# Substitutions in a minibinder against a Deinococcus DUF309 protein

## The starting design

The starting design was a helical minibinder of 68 residues, modelled against a DUF309 domain-containing protein from Deinococcus. Every structure and outcome here came from prediction, and none from an experiment.

Target sequence: MFTAADQQAFEEGVRLFDVGQWWEAHEAWEGPWLTAQGPDRAFLQALILLAAALHRRWHYGSLTHRNFHKAVKYLDTLPDEYGGVQLAHLRAAVWDALHTPDVFPRIPRQP

Starting binder: MTPSERRVERKKRTLRELIRRHGPEEGLRLAFRELIIGPDESETDEEDDAIDAAIDAARLAALAAEAQ

Predicted complex (target, then binder):
Amino acid sequence: MFTAADQQAFEEGVRLFDVGQWWEAHEAWEGPWLTAQGPDRAFLQALILLAAALHRRWHYGSLTHRNFHKAVKYLDTLPDEYGGVQLAHLRAAVWDALHTPDVFPRIPRQP
Amino acid sequence: MTPSERRVERKKRTLRELIRRHGPEEGLRLAFRELIIGPDESETDEEDDAIDAAIDAARLAALAAEAQ
């Protein structure tokens, strides 16, 4: 359960992620991560790691995708839809973006 | 001590030092960036799990100290 401030930081991270500012998105999510417990922690940790994977791939040329694989461990503890995000779709979109230049995944929110 | 155990112990020491130097909030932010996100080319899943558990324990201890 997010406080109002943590919800605002979460939404700012989503906005940043959706415009390809992945390092900034992970920074926005660190605040809510500090206090999150249970599935909310796993959720935020996965989002941070997915953003970090994209950042390292496209700004540092990393090809190991280690942060993506770390994120999957947390995603595997969550339902396919959590926190208003379609996590299964997000995971697939990020994996595709790690292998395809100029693809900018968006956080898939519930309609 | 195996090389894997030695790497884990070094990262746990780094975590304690970051918290000591920067306080729990900034120290934990730095620890996440350096010990979980960082360049992880030699890490196994077991090493990752140990470091994540150490960071989570430090985070929970900091929350308990704040009585929130």

The binder met the target mainly through its second and third helices. On helix 2, Phe32 lay against the target's Trp33, Gln45 and Ile48, while Arg29 and Arg33 paired with target glutamates. On helix 3, a run of aspartates faced the target's Arg41, Arg66, Lys70 and Lys73, and Arg59 reached the stretch around target Leu34. Each mutant was built on the current lead, initially this design, and compared with it.

## E25L

E25L, on helix 2, came out behind in the prediction. Glu25 had rested against target Leu34, but leucine found no lasting partner, and binder Leu28 also lost touch with Leu34. A hydrophobic side chain near a hydrophobic target residue did not guarantee packing.

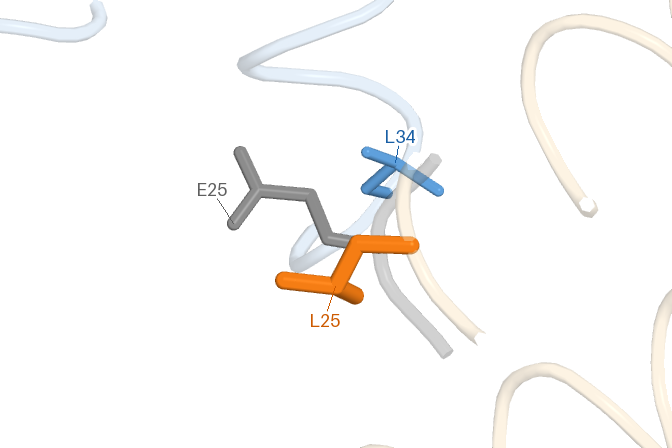
E25L beside target Leu34, with the old side chain in gray, the new one in orange and the target in blue. Only one of the repeated predictions is pictured each time, with dashes for its possible hydrogen bonds; only those that persist from model to model count as bonds in the text.

## F32I, I37H and D45A

Together, F32I, I37H and D45A caused a large predicted loss, leaving no reliable binding arrangement. They replaced the aromatic ring against target Trp33, the aliphatic group against target Ala52 and a charge paired with target Arg66. The damage could not be assigned to any one substitution.

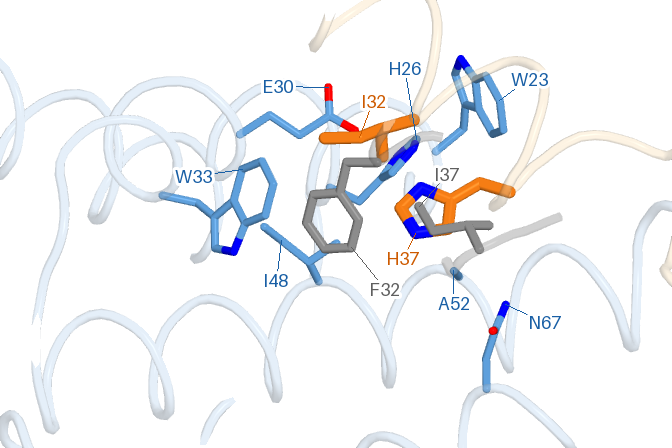
I37H and F32I among target residues including Trp23, Trp33, Ile48 and Ala52.

## I37R, D49N and R59P

The mutant carrying I37R, D49N and R59P underperformed badly in silico and could not be placed confidently on the target. It put a charge where Ile37 had packed, neutralized the partner of target Lys73 and introduced proline, a helix breaker, into helix 3. Any of these could have contributed.

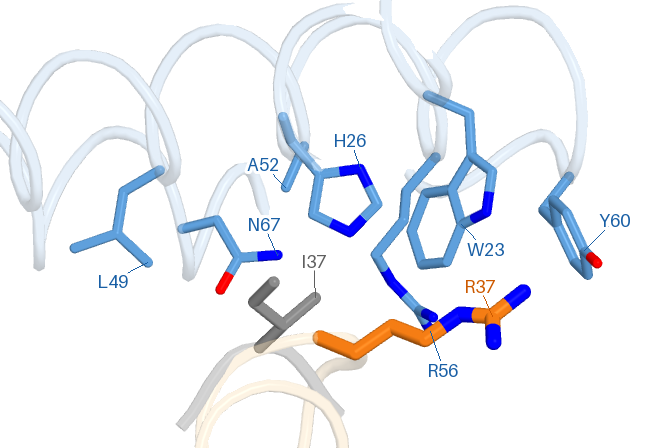
I37R, overlaid on the current lead's pose, near target Trp23, His26, Leu49 and Ala52.

## F32W

With F32W, the modelled interaction got weaker. Tryptophan kept the phenylalanine's partners and also reached target Glu30 and Leu49, but binder Arg59 stopped packing against target Arg41. The larger ring may have disturbed the surrounding fit despite touching more of the target.

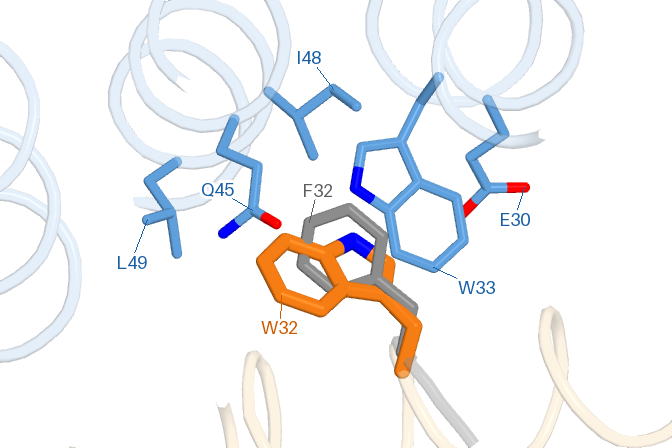
F32W with target Glu30, Trp33, Gln45, Ile48 and Leu49.

## D48W

D48W, on helix 3, left the prediction essentially unchanged. Asp48 had formed salt bridges with target Arg66, Lys70 and Lys73. Tryptophan instead lay against target Leu49 and Lys70 and hydrogen-bonded to Tyr74, an apparently even exchange. The current lead was kept.

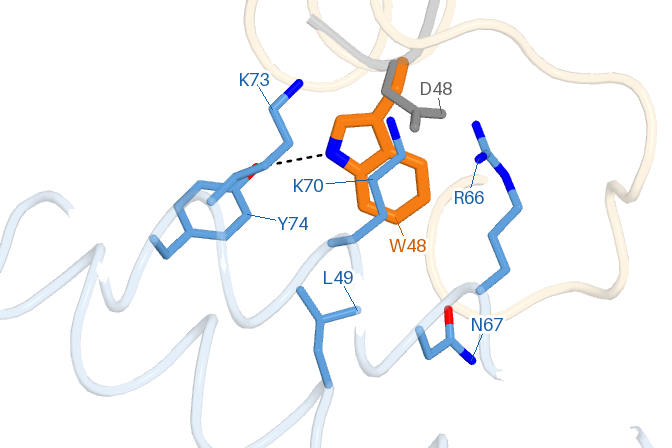
D48W with target Leu49, Arg66, Lys70, Lys73 and Tyr74.

## F32Y, D40K and L63N

Combining F32Y, D40K and L63N was predicted to destabilize the complex severely. Tyr32 kept its packing and added a hydrogen bond to target Gln45, while Lys40, in the loop, only grazed target Arg56. Asn63 traded packing on target Thr35 for a hydrogen bond to the Leu34 backbone.

Meanwhile, binder Arg29 lost its salt bridge to target Glu30 and its packing on Leu34, and binder Arg33 no longer packed on Glu30. Helix 2 may have loosened, although the responsible substitution was not isolated.

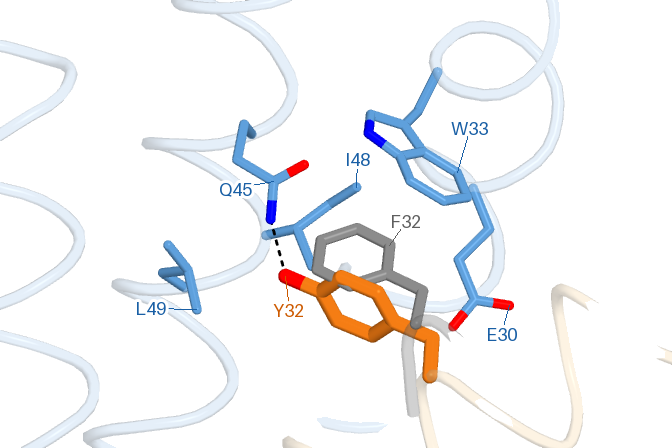
F32Y with target Glu30, Trp33, Gln45, Ile48 and Leu49.

## R59Y

R59Y alone fell far behind in the prediction, with no dependable placement of the binder. Arg59 had packed against target Trp33, Leu34 and Arg41 and hydrogen-bonded to the backbone of Leu34 and Ala36. A rigid tyrosine probably could not reproduce this combination of a flexible stem and a tip rich in hydrogen-bond donors.

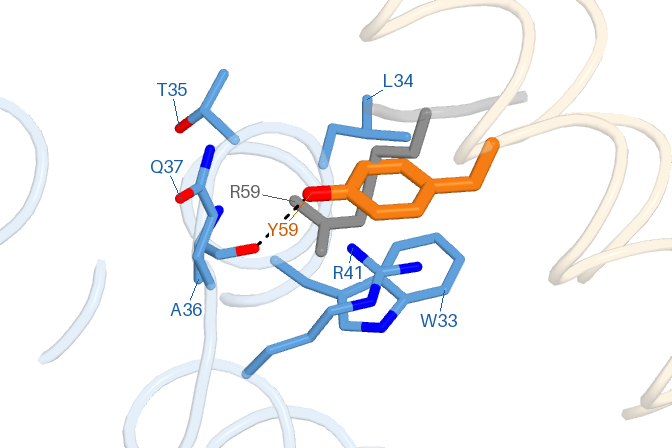
R59Y with target Trp33, Leu34, Ala36 and Arg41.

## D48L

D48L outperformed the starting design in silico and became the current lead. Leucine gave up the aspartate's salt bridges and packed against target Lys70 and Lys73, while binder Arg59 lost its packing on target Arg41.

Lysine has a long hydrocarbon stem, and exposed salt bridges often contribute little because water competes for the charges. Covering those stems plausibly paid better. Since tryptophan had brought no gain, shape seemed to matter as well as hydrophobicity.

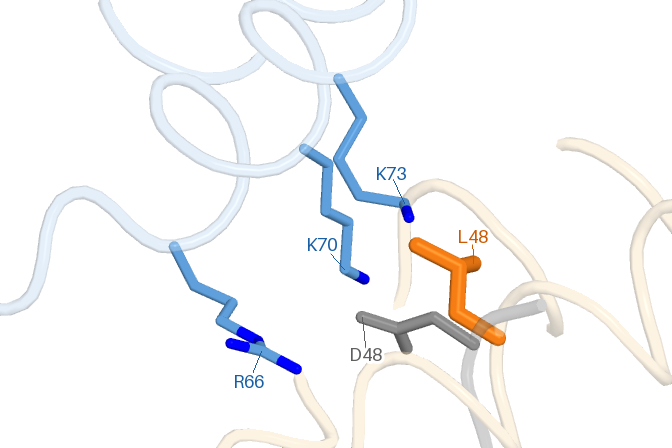
D48L with target Arg66, Lys70 and Lys73.

## F32S

A predicted loss followed F32S. Serine still touched target Trp33 but no longer reached Gln45 or Ile48, and binder Asp52 lost its hydrogen bond to Gln45. New packing at target Thr64 and Arg41 did not compensate. With both serine and tryptophan behind, phenylalanine appeared well sized for this site.

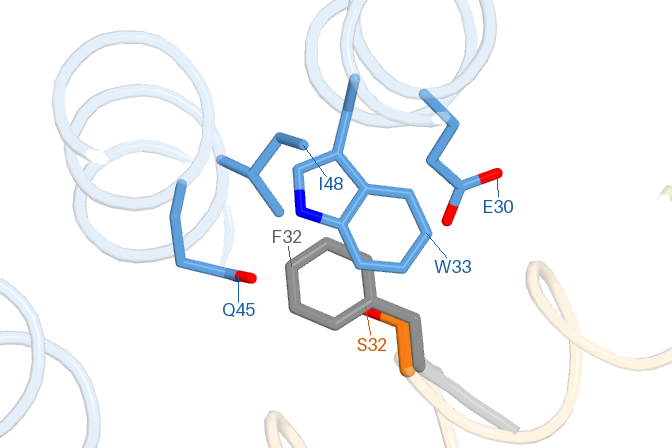
F32S with target Glu30, Trp33, Gln45 and Ile48.

## R29N

The R29N mutant underperformed in silico. Arg29, on helix 2, had both packed against and formed a salt bridge with target Glu30, whereas asparagine only brushed Glu30 and Trp33. Binder Asp40 gained hydrogen bonds to target Ser62 and Thr64, but these apparently could not replace arginine's reach and charge.

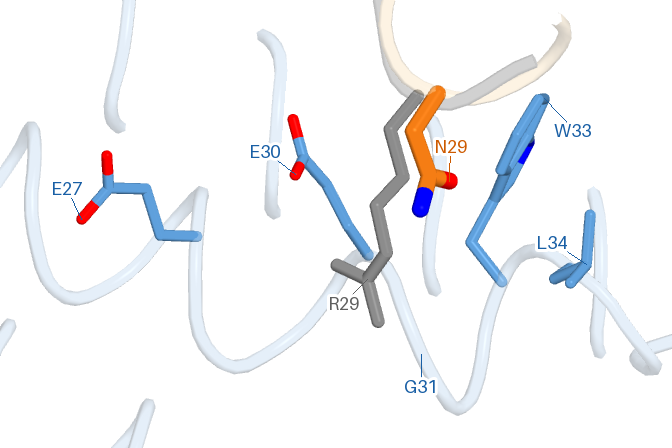
R29N with target Glu27, Glu30, Trp33 and Leu34.

## R33D

R33D was predicted to stabilize the complex and was carried forward alongside D48L. The binder's Arg33 had packed and paired with target Glu30. Aspartate instead hydrogen-bonded to target His26, and binder Arg29 gained a hydrogen bond to the backbone of target Glu27. These bonds seemed to outweigh both the lost salt bridge and the new negative charge near Glu30.

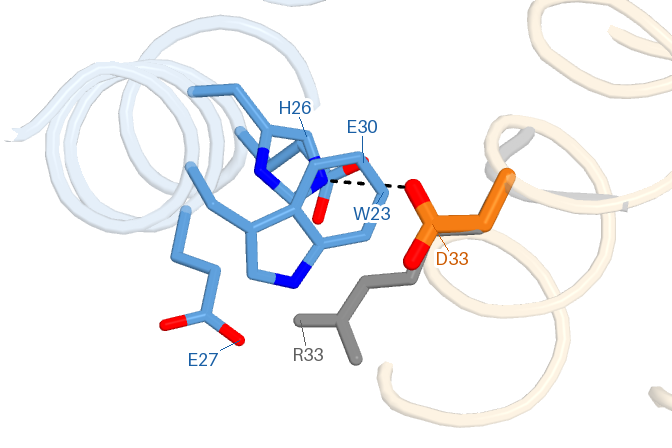
R33D with target Trp23, His26, Glu27 and Glu30.

## E25R

E25R finished about level with the current lead in the prediction and was not adopted. Where glutamate had packed on target Leu34, arginine only skimmed Leu34 and Thr35, and binder Arg29 lost its bond to the target Glu27 backbone. The position tolerated either charge, so lost packing alone did not explain the earlier result with leucine.

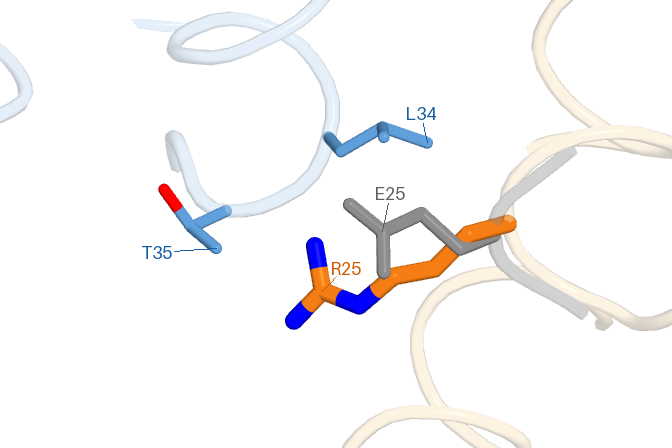
E25R with target Leu34 and Thr35.

## D45Q

D45Q, on helix 3, made no appreciable difference in silico and was set aside. Asp45 no longer paired with target Arg66 in the current lead, and both it and glutamine made only glancing contact with target Lys73. Binder Leu48 lost its packing on Lys73 without evident cost.

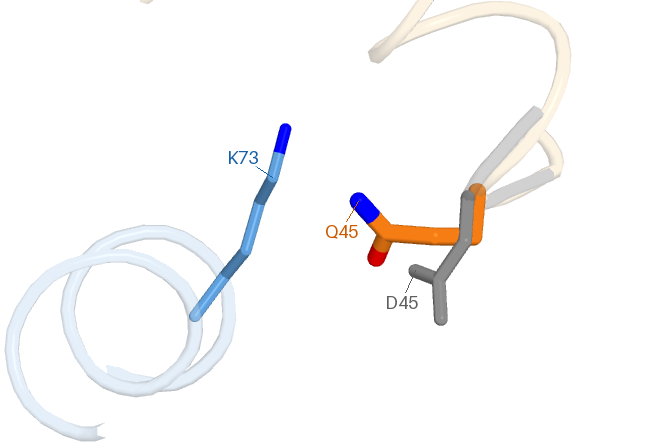
D45Q beside target Lys73.

## D56S

The modelled interaction weakened with D56S. Binder Asp56, on helix 3, had packed against target Arg41 and formed a salt bridge with it, while the small, neutral serine hardly reached it. Binder Arg29 also lost its bond to the target Glu27 backbone. Unlike the charge at position 48, this one appeared useful.

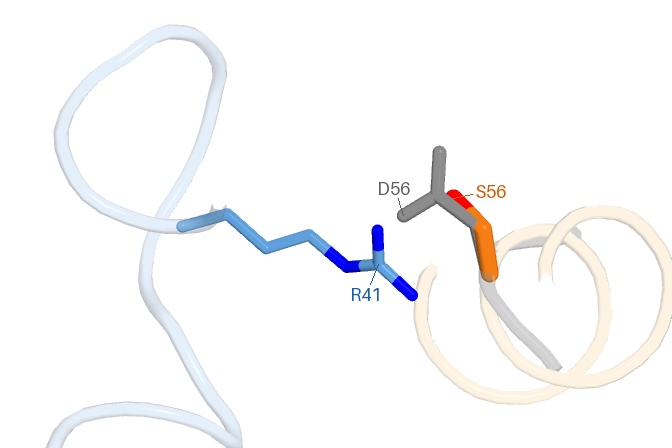
D56S beside target Arg41.

## H22Y, E26R and P39G

The mutant combining H22Y, E26R and P39G came out ahead in the prediction and became the current lead. Binder positions 22 and 26, on helices 1 and 2, made no persistent target contact before or after. In the loop, Pro39 had only grazed target Arg66, whereas Gly39 hydrogen-bonded to it through the backbone, and binder Glu41 lost its own backbone bond to Arg66.

Glycine may have let the loop settle differently, but effects of the other substitutions on the binder's fold or charge could not be excluded. The gain belonged to the set.

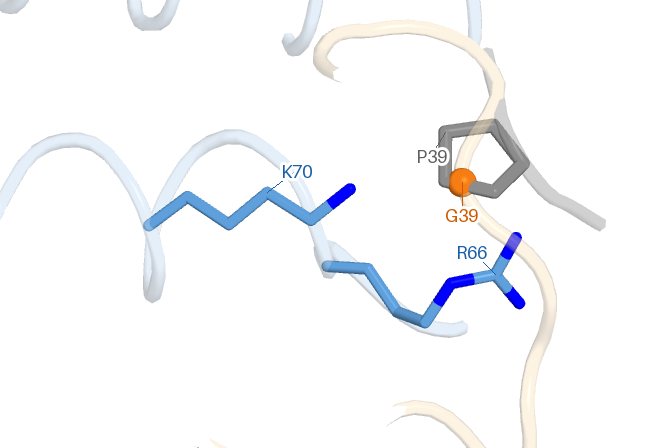
P39G with target Arg66 and Lys70.

## D33R

D33R, a return to the original residue, was predicted to destabilize the complex. Arginine formed salt bridges with target Glu27 and Glu30, but the hydrogen bond to His26 disappeared, as did the packing of binder Phe32 on Glu30. The preference for aspartate thus held in the new background, against simple charge matching.

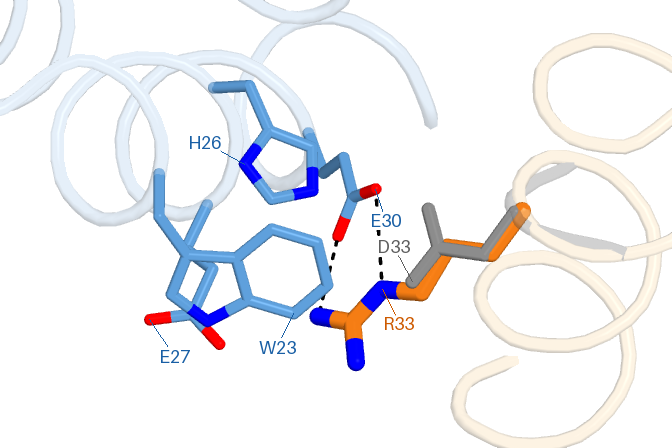
D33R with target Trp23, His26, Glu27 and Glu30.

## D52E

Lengthening an acidic side chain on helix 3 with D52E gave a predicted loss. Glutamate kept the packing and hydrogen bond with target Tyr74 but lost the salt bridge to Arg41 and the bond to Gln45. Binder Asp56 also stopped packing on Arg41, and new contacts with target Trp23 and Lys73 did not make up for this. The extra methylene probably carried the charge out of position.

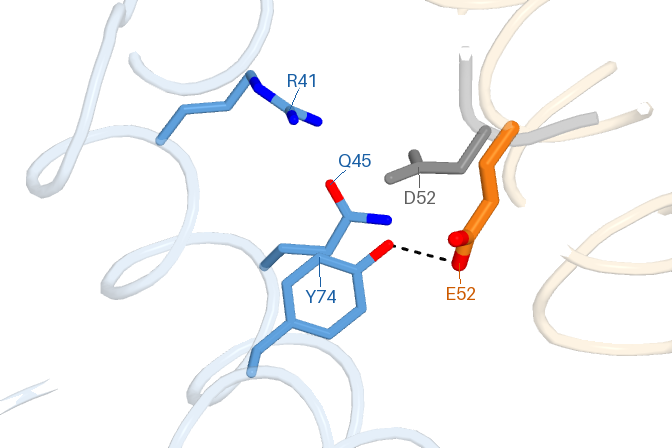
D52E with target Arg41, Gln45 and Tyr74.

## D33S

D33S came out behind in the prediction. Serine held no stable target contact, and binder Phe32 again lost its packing on target Glu30, although binder Arg29 gained some on target Leu34. Removing arginine's bulk was therefore unlikely to explain aspartate's advantage fully, and the bond to target His26 probably contributed.

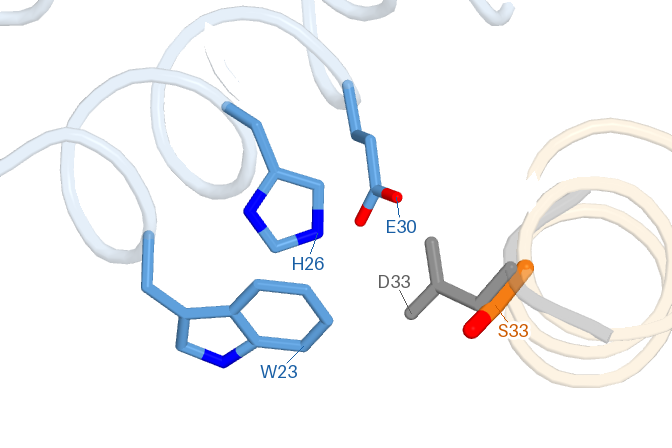
D33S with target Trp23, His26 and Glu30.

## The best design

The best design carried H22Y, E26R, R33D, P39G and D48L. It far outperformed the starting design in silico, and its interface was predicted with confidence.

Final binder: MTPSERRVERKKRTLRELIRRYGPERGLRLAFDELIIGGDESETDEELDAIDAAIDAARLAALAAEAQ

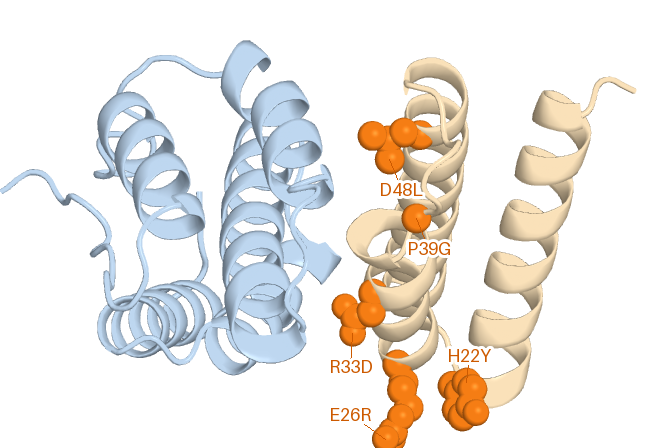
The final complex, with the target in pale blue, the binder in pale orange and side chains that differ from the start as orange spheres.

## What the predictions favored for this target

On binder helix 2, the predictions favored phenylalanine at position 32, against target Trp33, Gln45 and Ile48. They also favored arginine at 29 to reach target Glu30, and aspartate at 33 to bond with target His26.

On helix 3, they favored leucine at 48 against target Lys70 and Lys73, aspartates at 52 and 56 around target Arg41, and arginine at 59 to engage the target backbone at Leu34 and Ala36. Binder positions 25 and 45 were more permissive, though leucine at 25 was disfavored. Gly39 and Ile37 both contacted the target, but neither was tested alone.

The changes to avoid were resizing Phe32, lengthening Asp52, replacing Arg29 or Asp56 with a small neutral residue and, above all, replacing Arg59 with tyrosine. Opposite charges did not always make the best partners: at positions 33 and 48, the predictions preferred side chains that gave up salt bridges, apparently for a better local fit.